Antibody Fv design against the GAR domain of human GAS2-like protein 1

The binder covers a surface of the GAR domain of human GAS2-like protein 1 made mostly of strands, with adjoining loops and one helix residue. Aromatic and aliphatic side chains lie there among several basic ones, beside a run of glycines.

Target sequence: SDLRNLDELVREILGRCTCPDQFPMIKVSEGKYRVGDSSLLIFVRVLRSHVMVRVGGGWDTLEHYLDKHDPCR

Starting Fv: VH: QVQLVQSGAEVKKPGASVKVSCKASGYTFTDYLMHWVRQAPGQGLEWMGYIDPEDGNTNYHQNFKDRVTMTRDTSISTAYMELSRLRSDDTAVYYCARENEDDDLSTWWSPWGQGTTVTVSS VL: DIVMSQSPSSLSASVGDRVTITCKSSQSSPLSQIGILLVAWYQQKPGKSPKLLIYWGSNRASGVPDRFSGSGSGTDFTLTISSLQPEDFATYYCQQKLGGVTFGQGTKLEIK

Modelled complex:
């Protein structure tokens, strides 16, 4: 099947990094991930084939979020 | 029908804390994120953070992270915002606002509470 | 934070006029390249809470008259009132929700 789920898309985008340490996003439940070992939960959704993450009170693409917050990028 | 009613005006001294309540009615309280926004006299709107009433998860703007605590009591459909170590520049009207979301991430904030005036003066 | 710069800061106009209020964001967004405009407009009258007019750049909220319209692309966003009515005199704020939440500083619309 060509169908992808959110988790596969997230892993694919995270896997584009060539650094030894991957950005720490751990699934907690469907559409929710934890960043690092903090208690911060972020919402994750799919929109028009883009993975979207909640940033503060708004949204961004996961790629752009990683460009801002992943020191490897 | 859908309504957010906030607690009354507060007068505080510098260094004190204030806790503003926001009681929801007319909808399922736990289904929607609740935002807090403030507006200093004659100024624009400043986003402070949100709480997810379902699980209590919060997200605070960096400017308030050290001083704000957002909580909720689902048994009475009420959200709370507490701001500590008050300064005179915390004088503002504080609003709660409910976030709505469509399946395509189209989000909008409605309704807003009527506002709670907090005055911080020595 | 993305800064939203509104212009003008105040405006005097007559009933029946067409008015345009603009916001400019300090950063462009990859979302705008794919047609996603996480921009909203609010109306606020003295002593009242903000009221949503427009969301996602151009969608009118329920109960908002047809004379209100929103548009934009890239970093430039506009709110237009096609024929100003007496009840439209208020302060208007844009809001962006791209990578965070910020509001414009407001535009006060007054009767001439």
């Amino acid at each position: 099947s060509d169908l992808r789920n959110l988790d596969e898309l997230v892993r694919e985008i995270l896997g584009r990094c060539t650094c030894p340490d991957q950005f720490p996003m751990i699934k907690v439940s469907e559409g929710k991930y934890r960043v690092g070992d903090s208690s911060l939960l972020i919402f994750v959704r799919v929109l028009r084939s883009h993975v979207m993450v909640r940033v503060g009170g708004g949204w961004d693409t996961l790629e752009h979020y990683l460009d801002k917050h992943d020191p490897c990028r | 029908q859908v309504q957010l009613v906030q607690s009354g005006a507060e007068v505080k001294k510098p260094g004190a804390s204030v806790k503003v309540s926001c009681k929801a009615s007319g909808y399922t309280f736990t289904d929607y994120l609740m935002h807090w926004v403030r507006q200093a006299p004659g100024q624009g709107l400043e986003w402070m953070g949100y709480i997810d009433p379902e699980d209590g998860n919060t997200n605070y703007h960096q400017n308030f992270k050290d001083r704000v605590t957002m909580t909720r009591d689902t048994s009475i459909s009420t959200a709370y915002m507490e701001l500590s170590r008050l300064r005179s520049d915390d004088t503002a009207v504080y609003y709660c606002a409910r976030e709505n979301e469509d399946d395509d991430l189209s989000t909008w904030w409605s309704p807003w509470g009527q506002g709670t005036t907090v005055t911080v003066s020595s | 934070d993305i800064v939203m710069s509104q212009s003008p800061s105040s405006l005097s106009a007559s009933v029946g006029d067409r008015v345009t209020i603009t916001c400019k964001s300090s950063q462009s967004s990859p979302l705008s390249q794919i047609g996603i405009l996480l921009v909203a407009w609010y109306q606020q009258k003295p002593g009242k809470s903000p009221k949503l007019l427009i969301y996602w750049g151009s969608n009118r909220a329920s109960g908002v008259p047809d004379r209100f319209s929103g548009s934009g692309s890239g970093t430039d966003f506009t709110l237009t009132i096609s024929s100003l009515q007496p009840e439209d005199f208020a302060t208007y704020y844009c809001q962006q929700k791209l990578g965070g939440v910020t509001f414009g500083q407001g535009t006060k619309l007054e009767i001439k």

Binder residues carry H: for the heavy chain or L: for the light, target residues have no prefix, and numbering is sequential along each chain. The structures, and each mutation's effect on binding, are computed rather than measured.

In the starting model, H:D52 and H:D55 form salt bridges with K32, and H:E99 with R54. H:L33 and H:Y50 cover F43 and R54, while H:L105 lies against R45, L47, M52 and W59. CDR-L3 hydrogen-bonds to the W59 backbone. Each candidate is made from, and compared with, the best design so far, called the parent.

1. With H:D55S, L:L31R and L:G99Y, the modelled interface probably deteriorates, and the parent stays. Serine in CDR-H2 gives up the salt bridge to K32, and arginine in CDR-L1 meets H50 instead of M52 and T61. The CDR-L3 tyrosine keeps the backbone bond to W59 and reaches D60 and H64. Losing an acid and adding a base may suit this basic surface poorly, but the pose also shifts and no mutation is isolated.

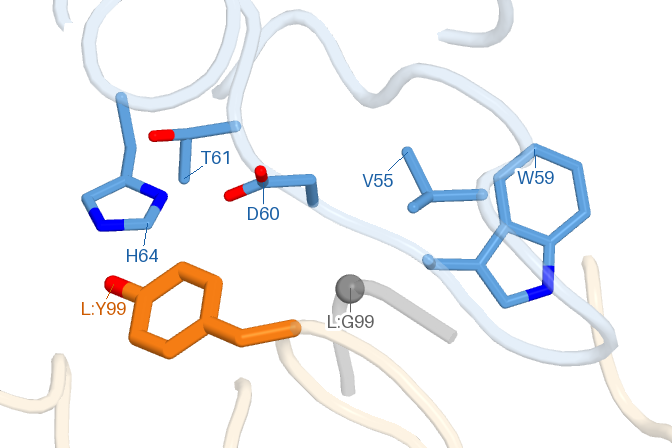
L:G99Y with V55, W59, D60, T61 and H64, showing the old side chain in gray, the new in orange and target residues in blue. In every panel, a dashed line is a polar contact in that particular model; the text counts only contacts that most of the models share.

2. L:K97A is predicted to be advantageous, and this candidate becomes the parent. Either residue at this CDR-L3 position bonds to W59 backbone to backbone, and L:L38 loses its packing against W59, so the contacts do not explain the gain. One inference is that a long, positively charged side chain is unwelcome near this basic surface.

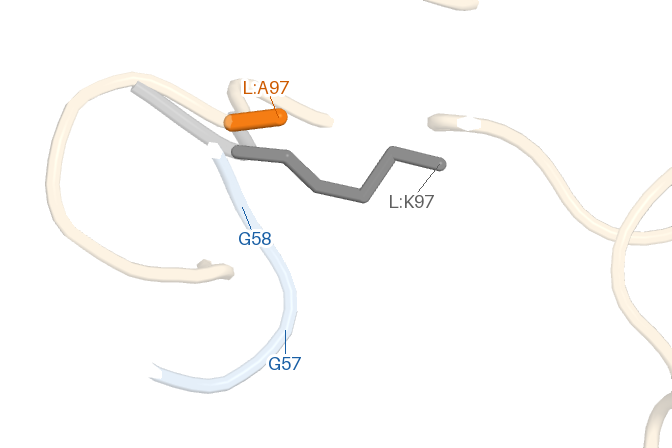
L:K97A beside target residues G57 and G58.

3. H:L105I, H:S106N and H:T107S, all in CDR-H3, are predicted to be tolerated, leaving the parent in place. Isoleucine keeps R45, M52 and W59 but loses L47 and a backbone hydrogen bond to W59. The asparagine backbone bonds to R54 and W59, while H:S107 trades packing against W59 for a bond to the G57 backbone. Losses elsewhere, including the bridge from H:D52 to K32, may offset the new bonds.

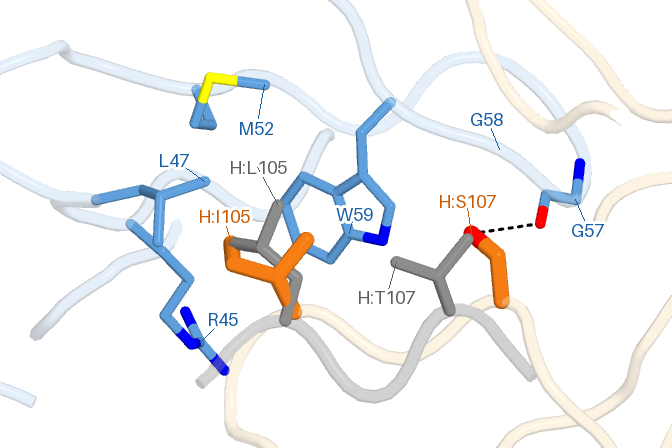
H:L105I and H:T107S with R45, L47, M52, G57 and W59.

4. H:L105I, H:T107S and L:A97I leave the modelled interface about level and are not kept. H:I105 retains leucine's packing partners without its backbone bond, and H:S107 exchanges packing against W59 for hydrogen bonds to R54, W59 and G57. H:Y50 loses F43 and G56. L:I97 preserves the backbone pairing with W59, and the outcome suggests that this position has room for more than alanine.

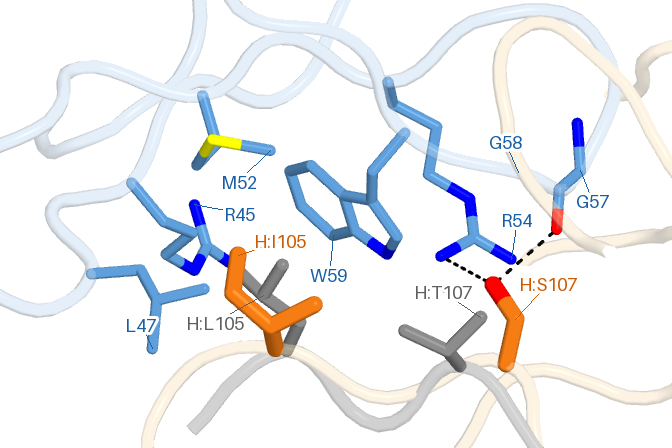
H:L105I and H:T107S with R45, L47, M52, R54, G57 and W59.

5. Pairing H:L105I with H:S106P improves the modelled interface slightly, and both are carried forward. Isoleucine holds R45, L47 and W59, giving up M52 and the backbone bond to W59. Where serine only grazed R54, the proline backbone accepts hydrogen bonds from R54 and W59. Proline may steady the loop in a suitable shape, although asparagine made such bonds too and neither mutation is tested alone.

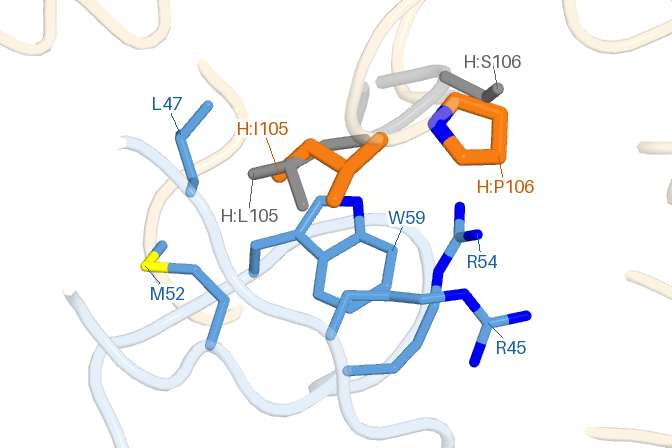
H:L105I and H:S106P among R45, L47, M52, R54 and W59.

6. The combination of H:E101V, H:P106D and L:A97Q is predicted to be damaging and is dropped. Valine in CDR-H3 meets R45, where glutamate had no lasting contact, and glutamine retains the backbone bond to W59. Aspartate gains a salt bridge to R48 but forfeits proline's bonds to R54 and W59. That exchange is a plausible cause, though the other mutations may contribute.

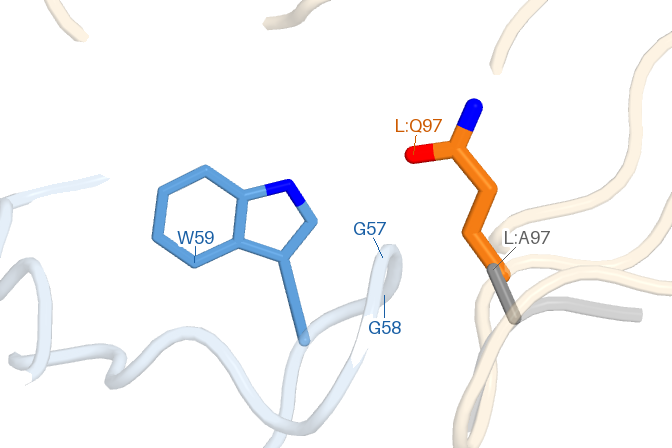
L:A97Q beside G57, G58 and W59.

7. L:G35Q with L:A97S makes little predicted difference, so the parent stands. The CDR-L1 glycine only brushes R48, and glutamine finds no stable partner. Serine pairs with the W59 backbone just as alanine does, as expected of a bond that uses no side-chain atoms. Elsewhere, H:P106 gains packing against W59 while H:T107 loses its hydrogen bond to it.

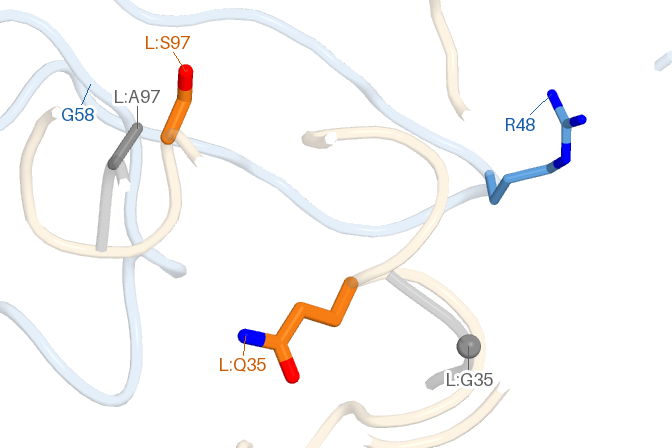
L:A97S and L:G35Q with R48 and G58.

8. H:E99D and H:D104E are predicted to be tolerated, and the parent is unchanged. Both CDR-H3 positions stay acidic: the shorter H:D99 still pairs with R54, and the longer H:E104 keeps L47 while reaching R48. The added salt bridge brings no net gain, perhaps because L:P30 loses H64 and L:L31 loses T61.

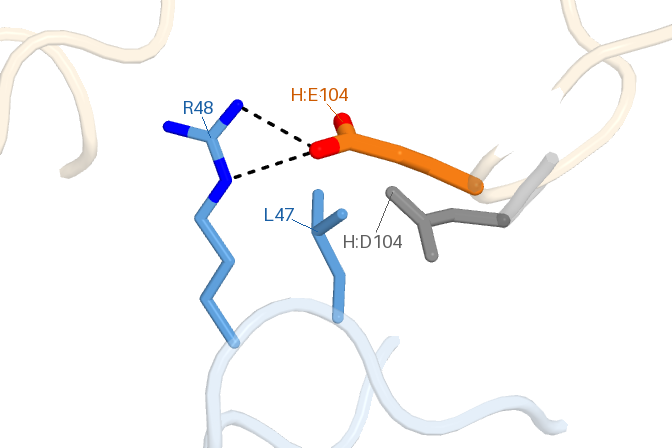
H:D104E beside L47 and R48.

9. With L:L38Y alone, the modelled interface deteriorates, so leucine stays. This CDR-L1 leucine makes only glancing contact with W59, whereas tyrosine rests against it and hydrogen-bonds to its backbone. However, H:Y50 loses F43, H:D104 loses L47 and L:L31 loses T61. The larger ring seems to win local contact at the expense of the fit across both chains.

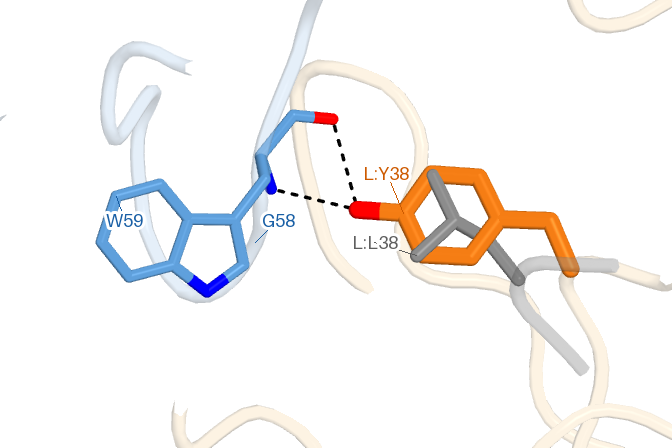
L:L38Y next to G58 and W59.

10. H:D52I, H:N59T and L:I36W together are predicted to be neutral and are not adopted. In CDR-H2, isoleucine replaces the K32 salt bridge with nonpolar contact to F43, and H:T59 remains as marginal to G56 as asparagine was. The CDR-L1 tryptophan loses isoleucine's hold on L47. The pose shifts and H:L33 and H:Y50 leave F43, so the even outcome is hard to read from the contacts.

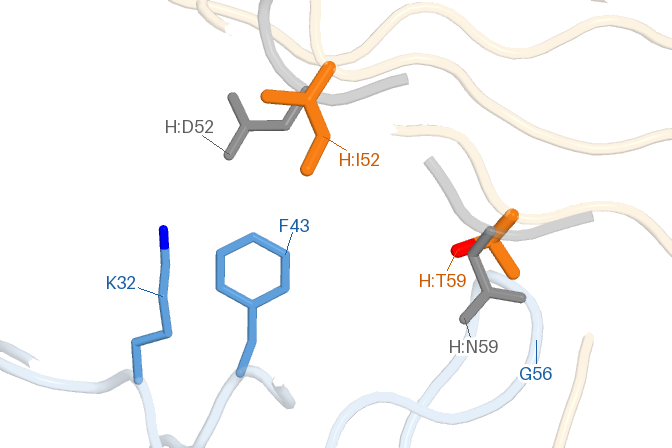
H:D52I and H:N59T with K32, F43 and G56.

11. After L:P30N and L:L31Y in CDR-L1, the modelled interface is about as good as before, and the parent is retained. Asparagine drops proline's contact with H64. Tyrosine covers M52 and T61 as leucine did and adds hydrogen bonds to D60 and the W59 backbone. These may be balanced by losses at H64 and at L47, which H:D104 and L:W56 no longer touch.

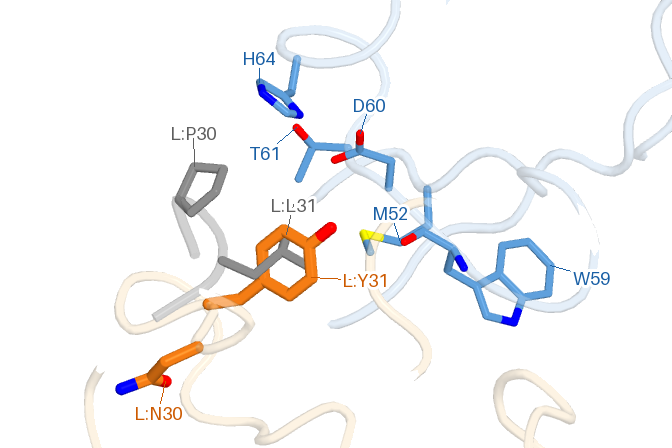
L:L31Y and L:P30N with M52, W59, D60, T61 and H64.

12. H:E99D, L:P30Q and L:V39I are predicted to be tolerated, without displacing the parent. Aspartate maintains the R54 salt bridge, glutamine loses proline's contact with H64, and neither L:V39 nor L:I39 engages the target. Packing around L47 is rearranged, with L:I34 arriving as H:I105, L:I36 and L:W56 withdraw.

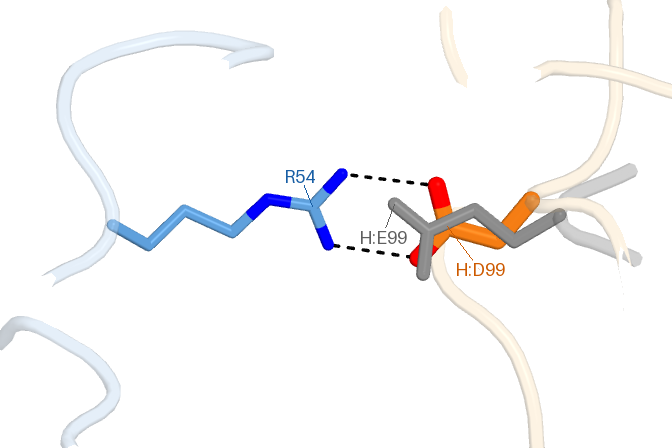
H:E99D beside target residue R54.

13. Combining H:I105V, H:T107Y and L:I34F is predicted to be damaging, and none is kept. Valine loses isoleucine's contacts with R45, L47 and W59, which tyrosine takes over without threonine's hydrogen bond to W59. H:P106 also loses its bond to W59, while L:F34 meets H50 much as L:I34 did. The bulky tyrosine may crowd its neighbours out of place, but it is not tested alone.

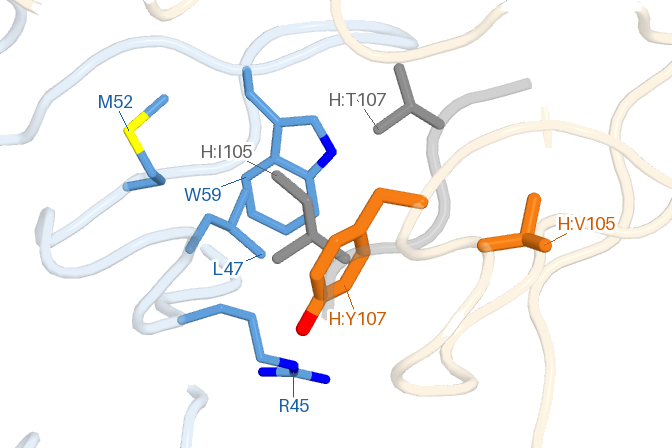
H:T107Y and H:I105V among R45, L47, M52 and W59.

14. On its own, H:E99D leaves the modelled interface essentially level, and the parent stays. The salt bridge to R54 survives the shorter side chain, suggesting that either acid has enough reach. Elsewhere, L:G99 gains a backbone bond with G56, while H:Y50 loses G56 and L:W56 loses L47.

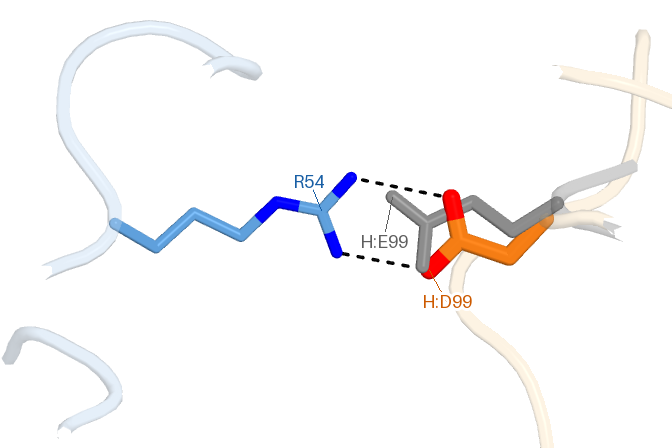
The H:E99D position, shown with R54.

15. H:I105V with L:P30T makes the modelled interface deteriorate slightly, and both are set aside. Valine keeps L47 and W59 but touches M52 in place of R45, and threonine loses H64. H:T107 also loses its hydrogen bond to W59. Valine may be a little small for this patch, although both candidates containing it carry other mutations.

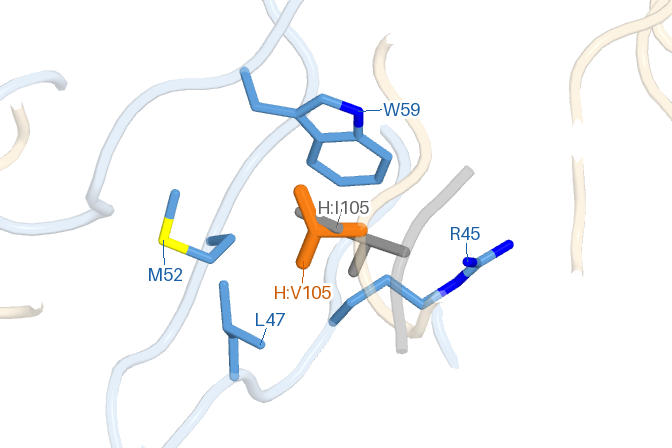
H:I105V with R45, L47, M52 and W59.

16. H:E99D, L:P30Q and L:L98S are predicted to be slightly advantageous, making this candidate the parent. Aspartate keeps the R54 bridge, and here glutamine preserves contact with H64. In CDR-L3, leucine's packing against D60 gives way to a serine that only skims W59, and L:L31 loses T61. Comparison with candidate 12 points toward L:L98S, but that candidate also carried L:V39I, and the contacts offer no clear reason for the gain.

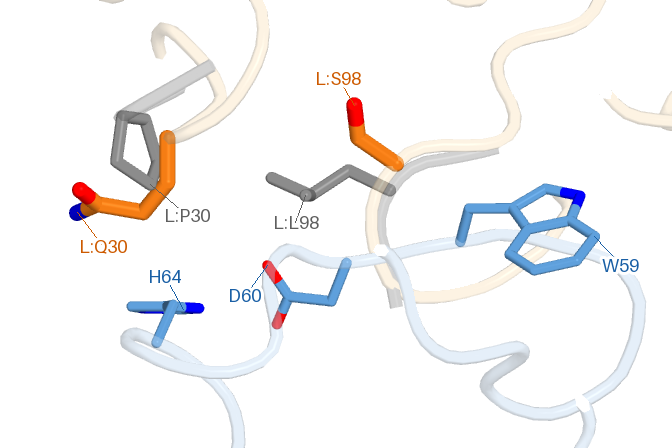
L:P30Q and L:L98S with W59, D60 and H64.

The best design overall is candidate 16, carrying H:E99D, H:L105I, H:S106P, L:P30Q, L:K97A and L:L98S. It is predicted to be far better than the start, with moderate confidence in its modelled interface.

Final Fv: VH: QVQLVQSGAEVKKPGASVKVSCKASGYTFTDYLMHWVRQAPGQGLEWMGYIDPEDGNTNYHQNFKDRVTMTRDTSISTAYMELSRLRSDDTAVYYCARDNEDDDIPTWWSPWGQGTTVTVSS VL: DIVMSQSPSSLSASVGDRVTITCKSSQSSQLSQIGILLVAWYQQKPGKSPKLLIYWGSNRASGVPDRFSGSGSGTDFTLTISSLQPEDFATYYCQQASGGVTFGQGTKLEIK

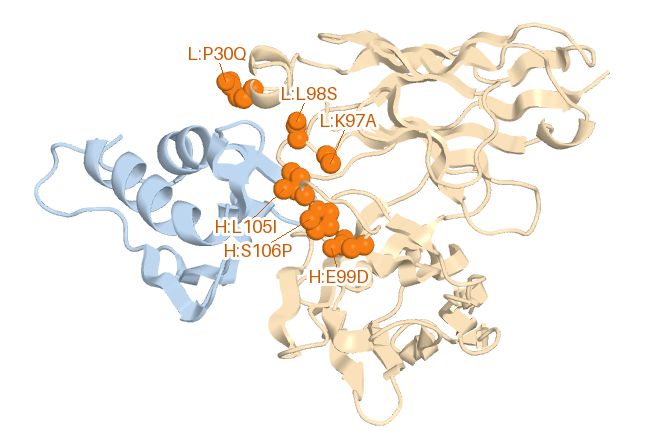
The whole final complex, with the target pale blue, the binder pale orange and side chains that differ from the start as orange spheres.

The predictions favor a binder built around W59 and the nearby R45, L47 and R54. In CDR-H3, that means leucine or isoleucine at H:105, a backbone at H:106 that bonds to R54 and W59, as proline's does, and a small hydroxyl side chain at H:107. L:97 and L:99 hold W59 through their backbones. Alanine in place of lysine at L:97 is the only gain traced to a single mutation, while serine and isoleucine are tolerated there in combinations.

Around this center, the favored models meet basic residues with acids: either aspartate or glutamate at H:99 for R54, and H:D52 and H:D55 for K32, though the H:D52 bridge can be lost without a net penalty. Nonpolar and aromatic side chains complete the surface, with H:L33 and H:Y50 on F43, L:L31 on M52, and L:I36 and L:W56 on L47.

The predictions argue most directly against lysine at L:97 and tyrosine at L:38. Less certainly, because these mutations came in groups, they disfavor valine at H:105, aspartate at H:106, tyrosine at H:107, and losing H:D55 while adding arginine at L:31. They give little reason to pursue an extra hydrogen bond or salt bridge at the cost of existing packing.